# Nanobody variants against a Pseudomonadota response regulatory domain-containing protein

Target, a response regulatory domain-containing protein from Pseudomonadota: MTQSKPSIAIVEDDSDQLHSIEEFLLDSGYSVWGAGSAEAFYKGFTVQPVDVVLLDLGLPGEDGLSVASLLKSRPEVGVIILSARDSLDDRLAGMRAGADRYLVKPVNLLELAANIDATASRLAPRTAVDPAGSLIAATIPVAKAACWVLAMKDWVLSSPQGKCLPLTTHEFMFLQQLLRADGQPVSKRDLSTHLFGARAQNGAERLNLLLTRLRKKAAEAFSEPLPVKTLHQIGYAFTASAQLVQDTQRLH

Starting nanobody, numbered sequentially along the chain: DVQLVESGGGLVQAGGSLRLSCAASGFTFGEALMYWGRQAPGKGREWVSFINENGNYIAYASSVKGRFTISRDNAKNTLYLQMNNLKPEDTALYYCAKSDETEDGDTSSWGQGTQVTVSS

Computed backbone of the complex, before any changes:
Amino acid sequence: MTQSKPSIAIVEDDSDQLHSIEEFLLDSGYSVWGAGSAEAFYKGFTVQPVDVVLLDLGLPGEDGLSVASLLKSRPEVGVIILSARDSLDDRLAGMRAGADRYLVKPVNLLELAANIDATASRLAPRTAVDPAGSLIAATIPVAKAACWVLAMKDWVLSSPQGKCLPLTTHEFMFLQQLLRADGQPVSKRDLSTHLFGARAQNGAERLNLLLTRLRKKAAEAFSEPLPVKTLHQIGYAFTASAQLVQDTQRLH
Amino acid sequence: DVQLVESGGGLVQAGGSLRLSCAASGFTFGEALMYWGRQAPGKGREWVSFINENGNYIAYASSVKGRFTISRDNAKNTLYLQMNNLKPEDTALYYCAKSDETEDGDTSSWGQGTQVTVSS
Repeated sequence: MTQSKPSIAIVEDDSDQLHSIEEFLLDSGYSVWGAGSAEAFYKGFTVQPVDVVLLDLGLPGEDGLSVASLLKSRPEVGVIILSARDSLDDRLAGMRAGADRYLVKPVNLLELAANIDATASRLAPRTAVDPAGSLIAATIPVAKAACWVLAMKDWVLSSPQGKCLPLTTHEFMFLQQLLRADGQPVSKRDLSTHLFGARAQNGAERLNLLLTRLRKKAAEAFSEPLPVKTLHQIGYAFTASAQLVQDTQRLH
Repeated sequence: DVQLVESGGGLVQAGGSLRLSCAASGFTFGEALMYWGRQAPGKGREWVSFINENGNYIAYASSVKGRFTISRDNAKNTLYLQMNNLKPEDTALYYCAKSDETEDGDTSSWGQGTQVTVSS
């Protein structure tokens, strides 16, 4: 017996788009229903809860970010935003609302199905059958708003409250190294080598300036301090729970 | 004035246990990440463990993981280190410290230390 397909709700006010996606997913073996508005979605979800919600942000009335925010308290439900909007501000708003994925239209339908399956797998505990190998934190769903998130493809740091900060290349490399160390301090020498190379001049001073600027940016973007601490004569550590996530690249 | 006063060190045989305490004053203890470091004779300072402000994130150096337990009591402004299954290589001056936002902490950011000596 192969894995069962997750159940899906589509929230989209354009009936042609809704029916096109719905037809594809039904033909692919998913259980699917659609809603043309946030209000219709809430009513339908009460009657027939689903594993994954595909959510268009451009809904009339209550916007799709409000729907995502409501679903944020339901960690067993995956949320995938489908949007024509591709600006960094719009992607950050989706991240703050608690979406698991943000896909920019037009979306390749095979890619959409792969994202649905991946999202459902990450949110559900796996027990006996795992054709893709190991689970990543699947046995205990970590609340999406309970920890920091570094998005490796988008170079965005998100706070536990869902506030987001876009990063420069060096800011991303710095945070990535600290998160990969899983709370272990990383020496200034190792960080300087990673960011600037082994022969860089003034690597430690450049790191100090980078962190000072990053902390200032974080103070403006987040309602809490950046959890990067200096342990004197040892190095830097990321001192809060965090996840590294990979975003799905857009396909045409 | 930041003050950090360590206690609980002493001489112990290998396999034994000690509990270190660090009494803190002069700052808002519950808003500071606290850590333990150690310095063996003739060696540089080594990080041992840290605990964040509310105690929900903790990390250990690999050399002590599974043997040492850090904790804090924010009501008593006290940091603790429970050290079990001690080895001679754990012999060091143990100090508590608070993290600073500056790159160069001063001596007011750490205590004077308490000596732990583990005999074979």

All complexes were modeled and all binding outcomes predicted from them, with nothing measured.

## CDR3 beside the target's H232 loop

The first variant, G to T at position 105 in CDR3, was expected to enhance affinity greatly. Both residues made a backbone hydrogen bond to target H232, and binder E103 lost its contact with target N208, so the contacts did not explain the gain. Threonine may have restrained a loop that glycine left flexible. This variant became the baseline.

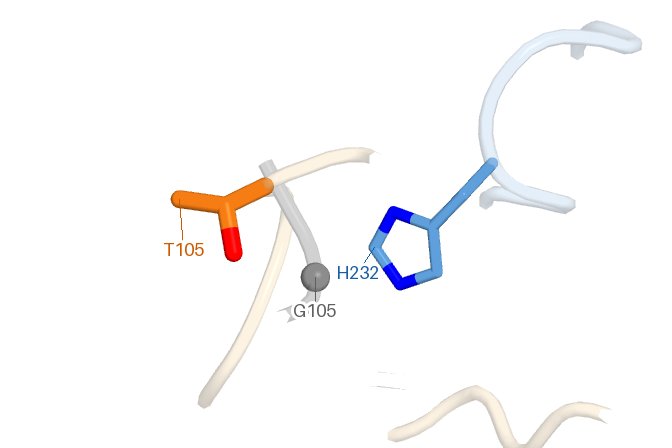
G to T at position 105 beside target H232, with the old side chain in gray, the new one in orange and target residues in blue. These views use one predicted model apiece and draw its polar contacts as dashes; only those that persist from model to model count as bonds in the text.

Next door, D to N at position 106 was predicted to be very damaging. Aspartate had rested against target H232, whereas asparagine only grazed it. Since the two are nearly the same size, the lost negative charge was a plausible cause.

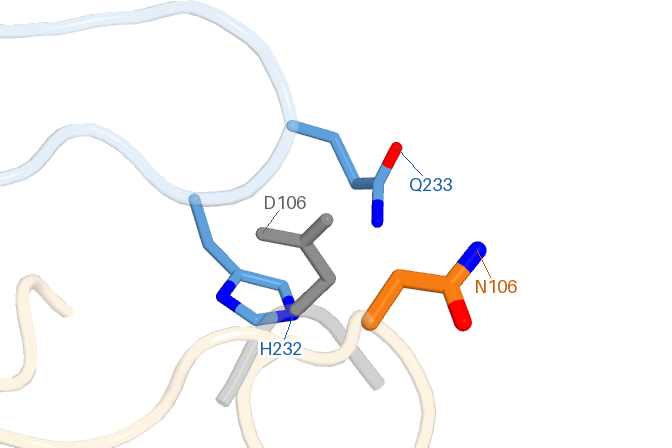
D to N at position 106 with target H232 and Q233, the old binder overlaid on the new pose.

## The target's loops around T239 and H232

In CDR2, Y to T at position 57 came out far behind in the prediction. The tyrosine had lain across target T239, A240 and S241, and with threonine the nanobody could not be placed reliably. A short, branched side chain probably could not cover that loop as the ring had.

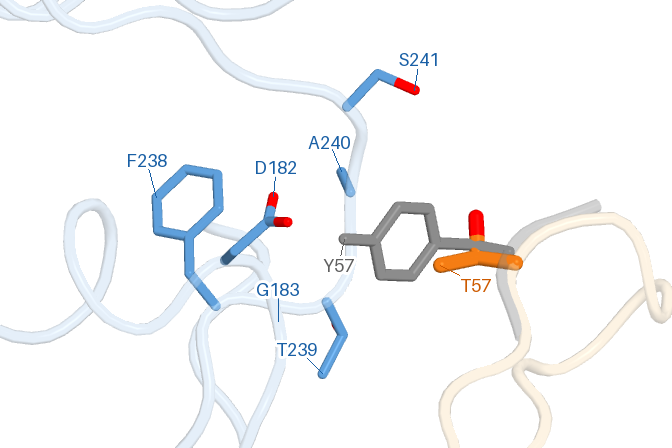
Y to T at position 57, with target residues including G183, T239, A240 and S241.

With D to Q at position 106, the nanobody was predicted to bind much more weakly. Glutamine kept the contact that aspartate had made with target H232, so touching the histidine was apparently insufficient. As with asparagine, a neutral amide had replaced a charge.

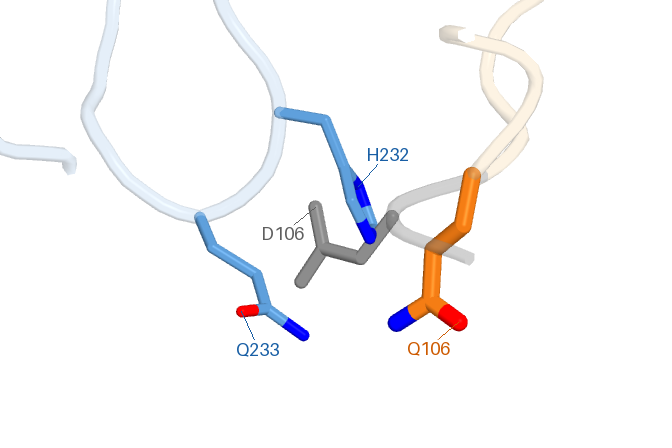
D to Q at position 106 near target H232 and Q233.

## Around the target's K229 strand

Three swaps together, Y to S at position 35, S to W at position 99 and S to L at position 109, were predicted to be very harmful. In the baseline, Y35 of CDR1 sat against target L231 and I234 and hydrogen-bonded to the H232 backbone. In CDR3, S99 bonded to the backbone of target T230, while S109 had no lasting contact. The variant's placement was uncertain. Removing a ring or crowding a small polar site could have been responsible, but no swap was isolated.

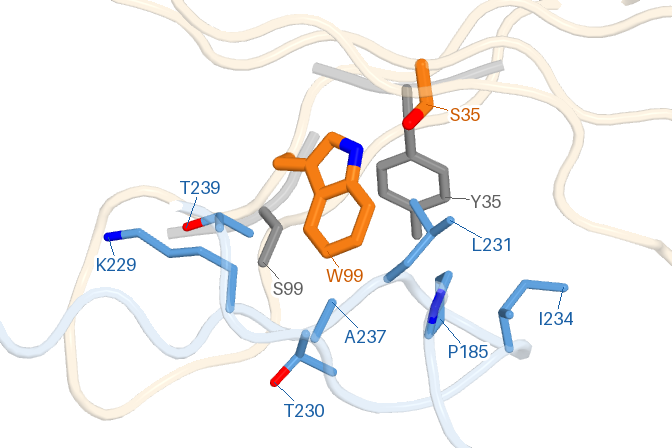
S to W at position 99 and Y to S at position 35, with target residues including K229, T230, L231 and I234.

L to Y at position 33 in CDR1 was expected to reduce affinity sharply. Leucine had fitted against target K229 and T239, and the tyrosine variant gave no dependable complex. The longer, rigid side chain with its polar tip may have suited that space poorly.

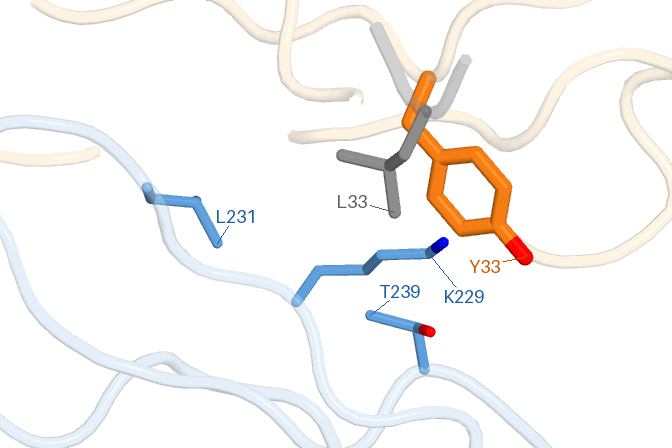
L to Y at position 33 among target K229, L231 and T239.

The prediction put E to Y at position 101, in CDR3, far behind the baseline. Glutamate had only brushed target R215, P225, L226 and K229, while tyrosine settled against R215 and P225. That closer contact perhaps could not repay the loss of an acid near two basic side chains.

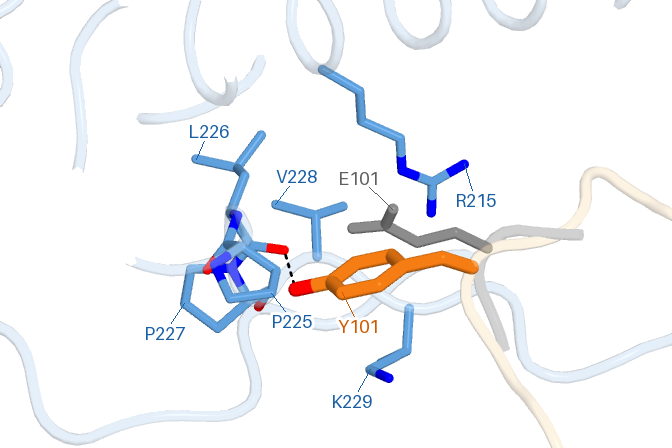
E to Y at position 101 with target R215 and the stretch from P225 to K229.

D to F at position 106 was predicted to be strongly damaging. Phenylalanine, like aspartate, leaned on target H232. Neutral replacements of three different shapes had now fared poorly, suggesting that the carboxylate mattered, although no salt bridge to the target accounted for it.

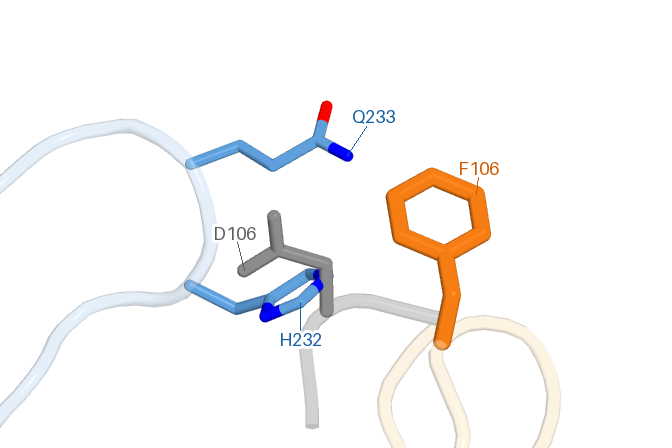
D to F at position 106 with target H232 and Q233, the old binder superposed on the new pose.

A variant with E to Y at position 53 in CDR2 was predicted to bind far more weakly. Glutamate had formed a salt bridge with target K229, which neutral tyrosine cannot do, and no trustworthy arrangement emerged after the swap. That charge pair likely helped anchor the nanobody.

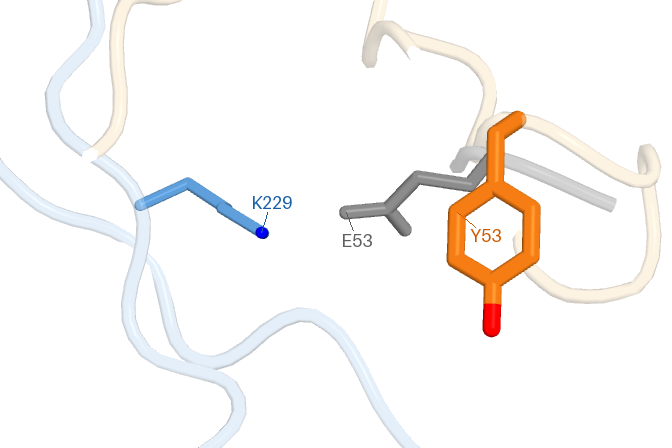
E to Y at position 53 beside target K229.

Combining L to F at position 33, Y to F at position 57 and S to E at position 99 was expected to reduce affinity substantially. Binder F33 kept target K229 and T239 and added L231, while binder F57 held target T239 and A240 but lost S241. Binder E99 traded serine's hydrogen bond to the target T230 backbone for a salt bridge to R215 and contacts with K229 and T230. The added contacts may have come with crowding or a cost for burying charge, but the swaps could not be judged separately.

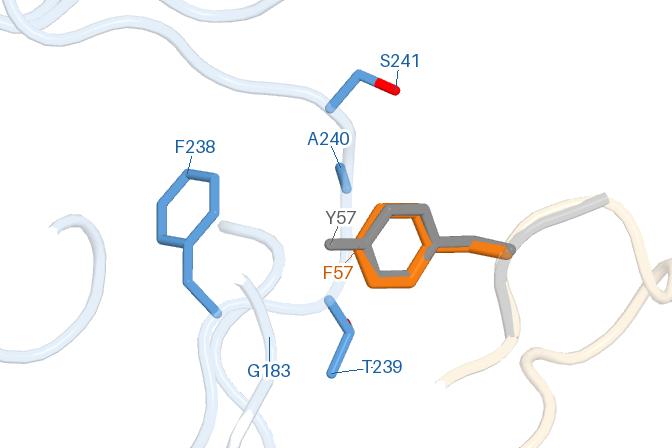
Y to F at position 57 with target residues including T239, A240 and S241, the old binder overlaid on the new pose.

## The target's G183 loop and L231

A to R at position 59 in CDR2 was predicted to be advantageous. Alanine had simply touched target G183. Arginine preserved that contact and reached target D182, forming both a salt bridge and a hydrogen bond to its backbone. Its length and positive charge seemed well matched to this acidic spot, and the swap joined T105 in the baseline.

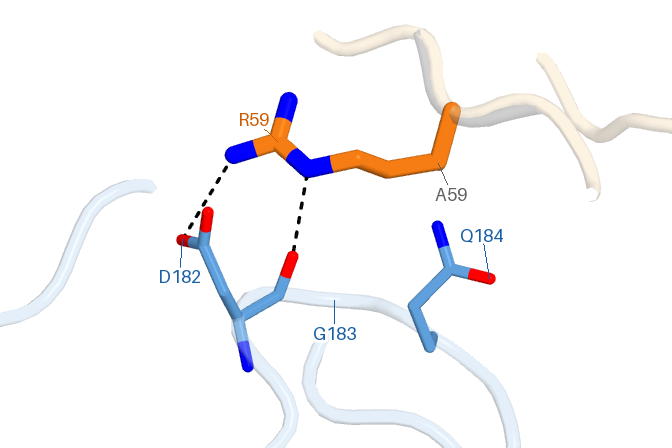
A to R at position 59 with target D182, G183 and Q184, the old binder superposed on the new pose.

Y to D at position 35 came out far behind in the prediction. Aspartate still touched target L231 and gained a salt bridge to K229, but tyrosine's bond to the H232 backbone was gone. Binder E53 also lost its salt bridge to target K229, and binder S99 its bond to target T230. Binder F50 shifted from target G183 to K229, while binder E101 picked up target P227 and T239. The new acid may have competed for the lysine and unsettled its surroundings.

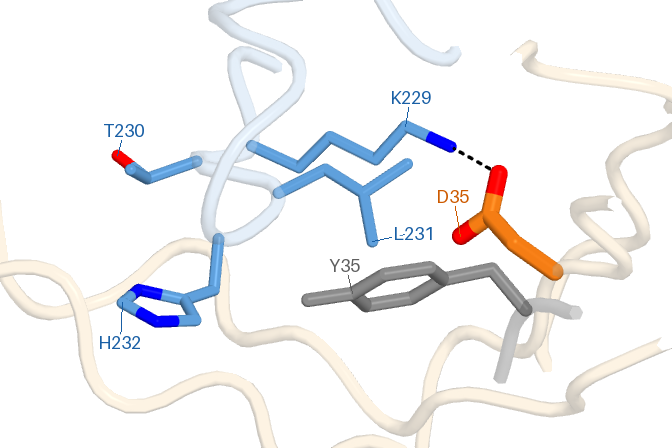
Y to D at position 35 with target K229, T230, L231 and H232.

The variant carrying E to K at position 31, F to Y at position 50 and T to S at position 107 was predicted to bind more tightly. In CDR2, Y50 retained the ring's contacts with target G183, A237 and T239 and added a hydrogen bond to the G183 backbone. Position 31 in CDR1 made no persistent contact before or after, and S107 in CDR3 gained only a glancing one with target H232. The new hydroxyl at position 50 was the likeliest explanation, though it was never tested alone. All three swaps entered the baseline.

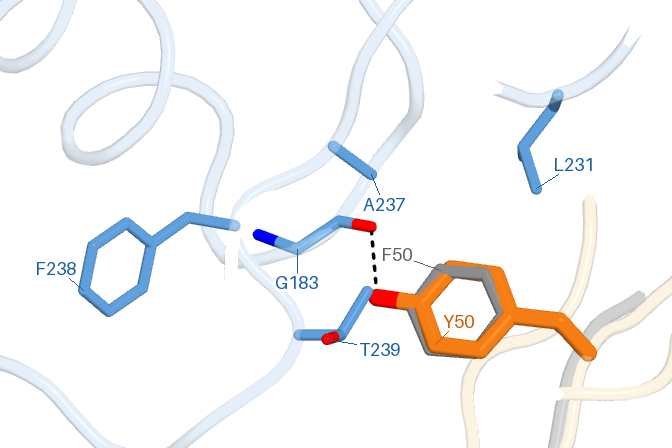
F to Y at position 50, with target residues including G183, A237 and T239.

## The CDR3 edge

T to S at position 105 was predicted to be tolerated, with essentially no change, and the baseline kept threonine. By now threonine only skimmed target H232, and serine had no consistent partner. The methyl group thus seemed dispensable, in keeping with a role for this position in shaping the loop.

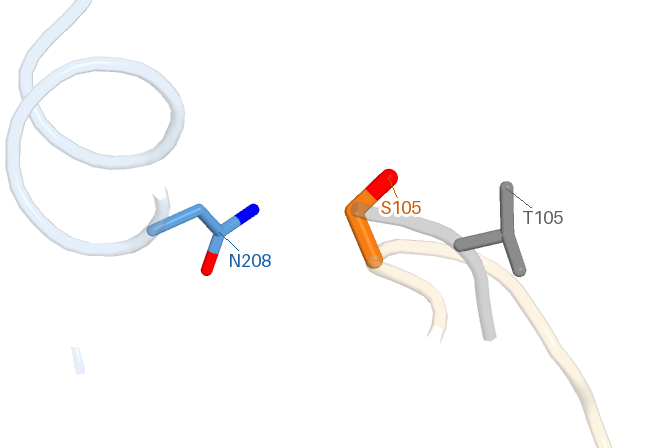
T to S at position 105 with target N208.

## The interface as a whole

The best design came out far ahead of the start in the prediction, with a confidently modeled interface. It carried K31, Y50, R59, T105 and S107.

Final nanobody: DVQLVESGGGLVQAGGSLRLSCAASGFTFGKALMYWGRQAPGKGREWVSYINENGNYIRYASSVKGRFTISRDNAKNTLYLQMNNLKPEDTALYYCAKSDETEDTDSSSWGQGTQVTVSS

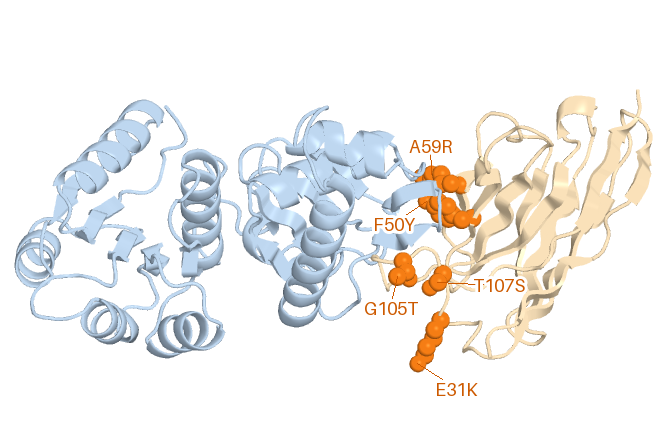
The final complex, with the target in pale blue, the nanobody in pale orange and side chains that differ from the start as orange spheres.

The predictions favored a binder that covered the target's strands and loops with hydrophobic and aromatic side chains: L33 against target K229 and T239, Y35 against L231, Y50 against G183, A237 and T239, and Y57 against T239 and A240. Framework W47 and W110 also lay against the target but were never varied. Binder Y35, Y50 and S99 supplied hydrogen bonds to the target backbone.

The preferred charges were an acid at binder position 53 for target K229, arginine at 59 for target D182, and acids at 101 and 106 in CDR3. Position 105 favored threonine over glycine, with serine about as good as threonine. The predictions argued against neutralizing those acids, replacing the rings at 35 or 57 with short side chains, or putting tyrosine at 33. Enlarging S99 also looked unfavorable, though it was tried only alongside other swaps.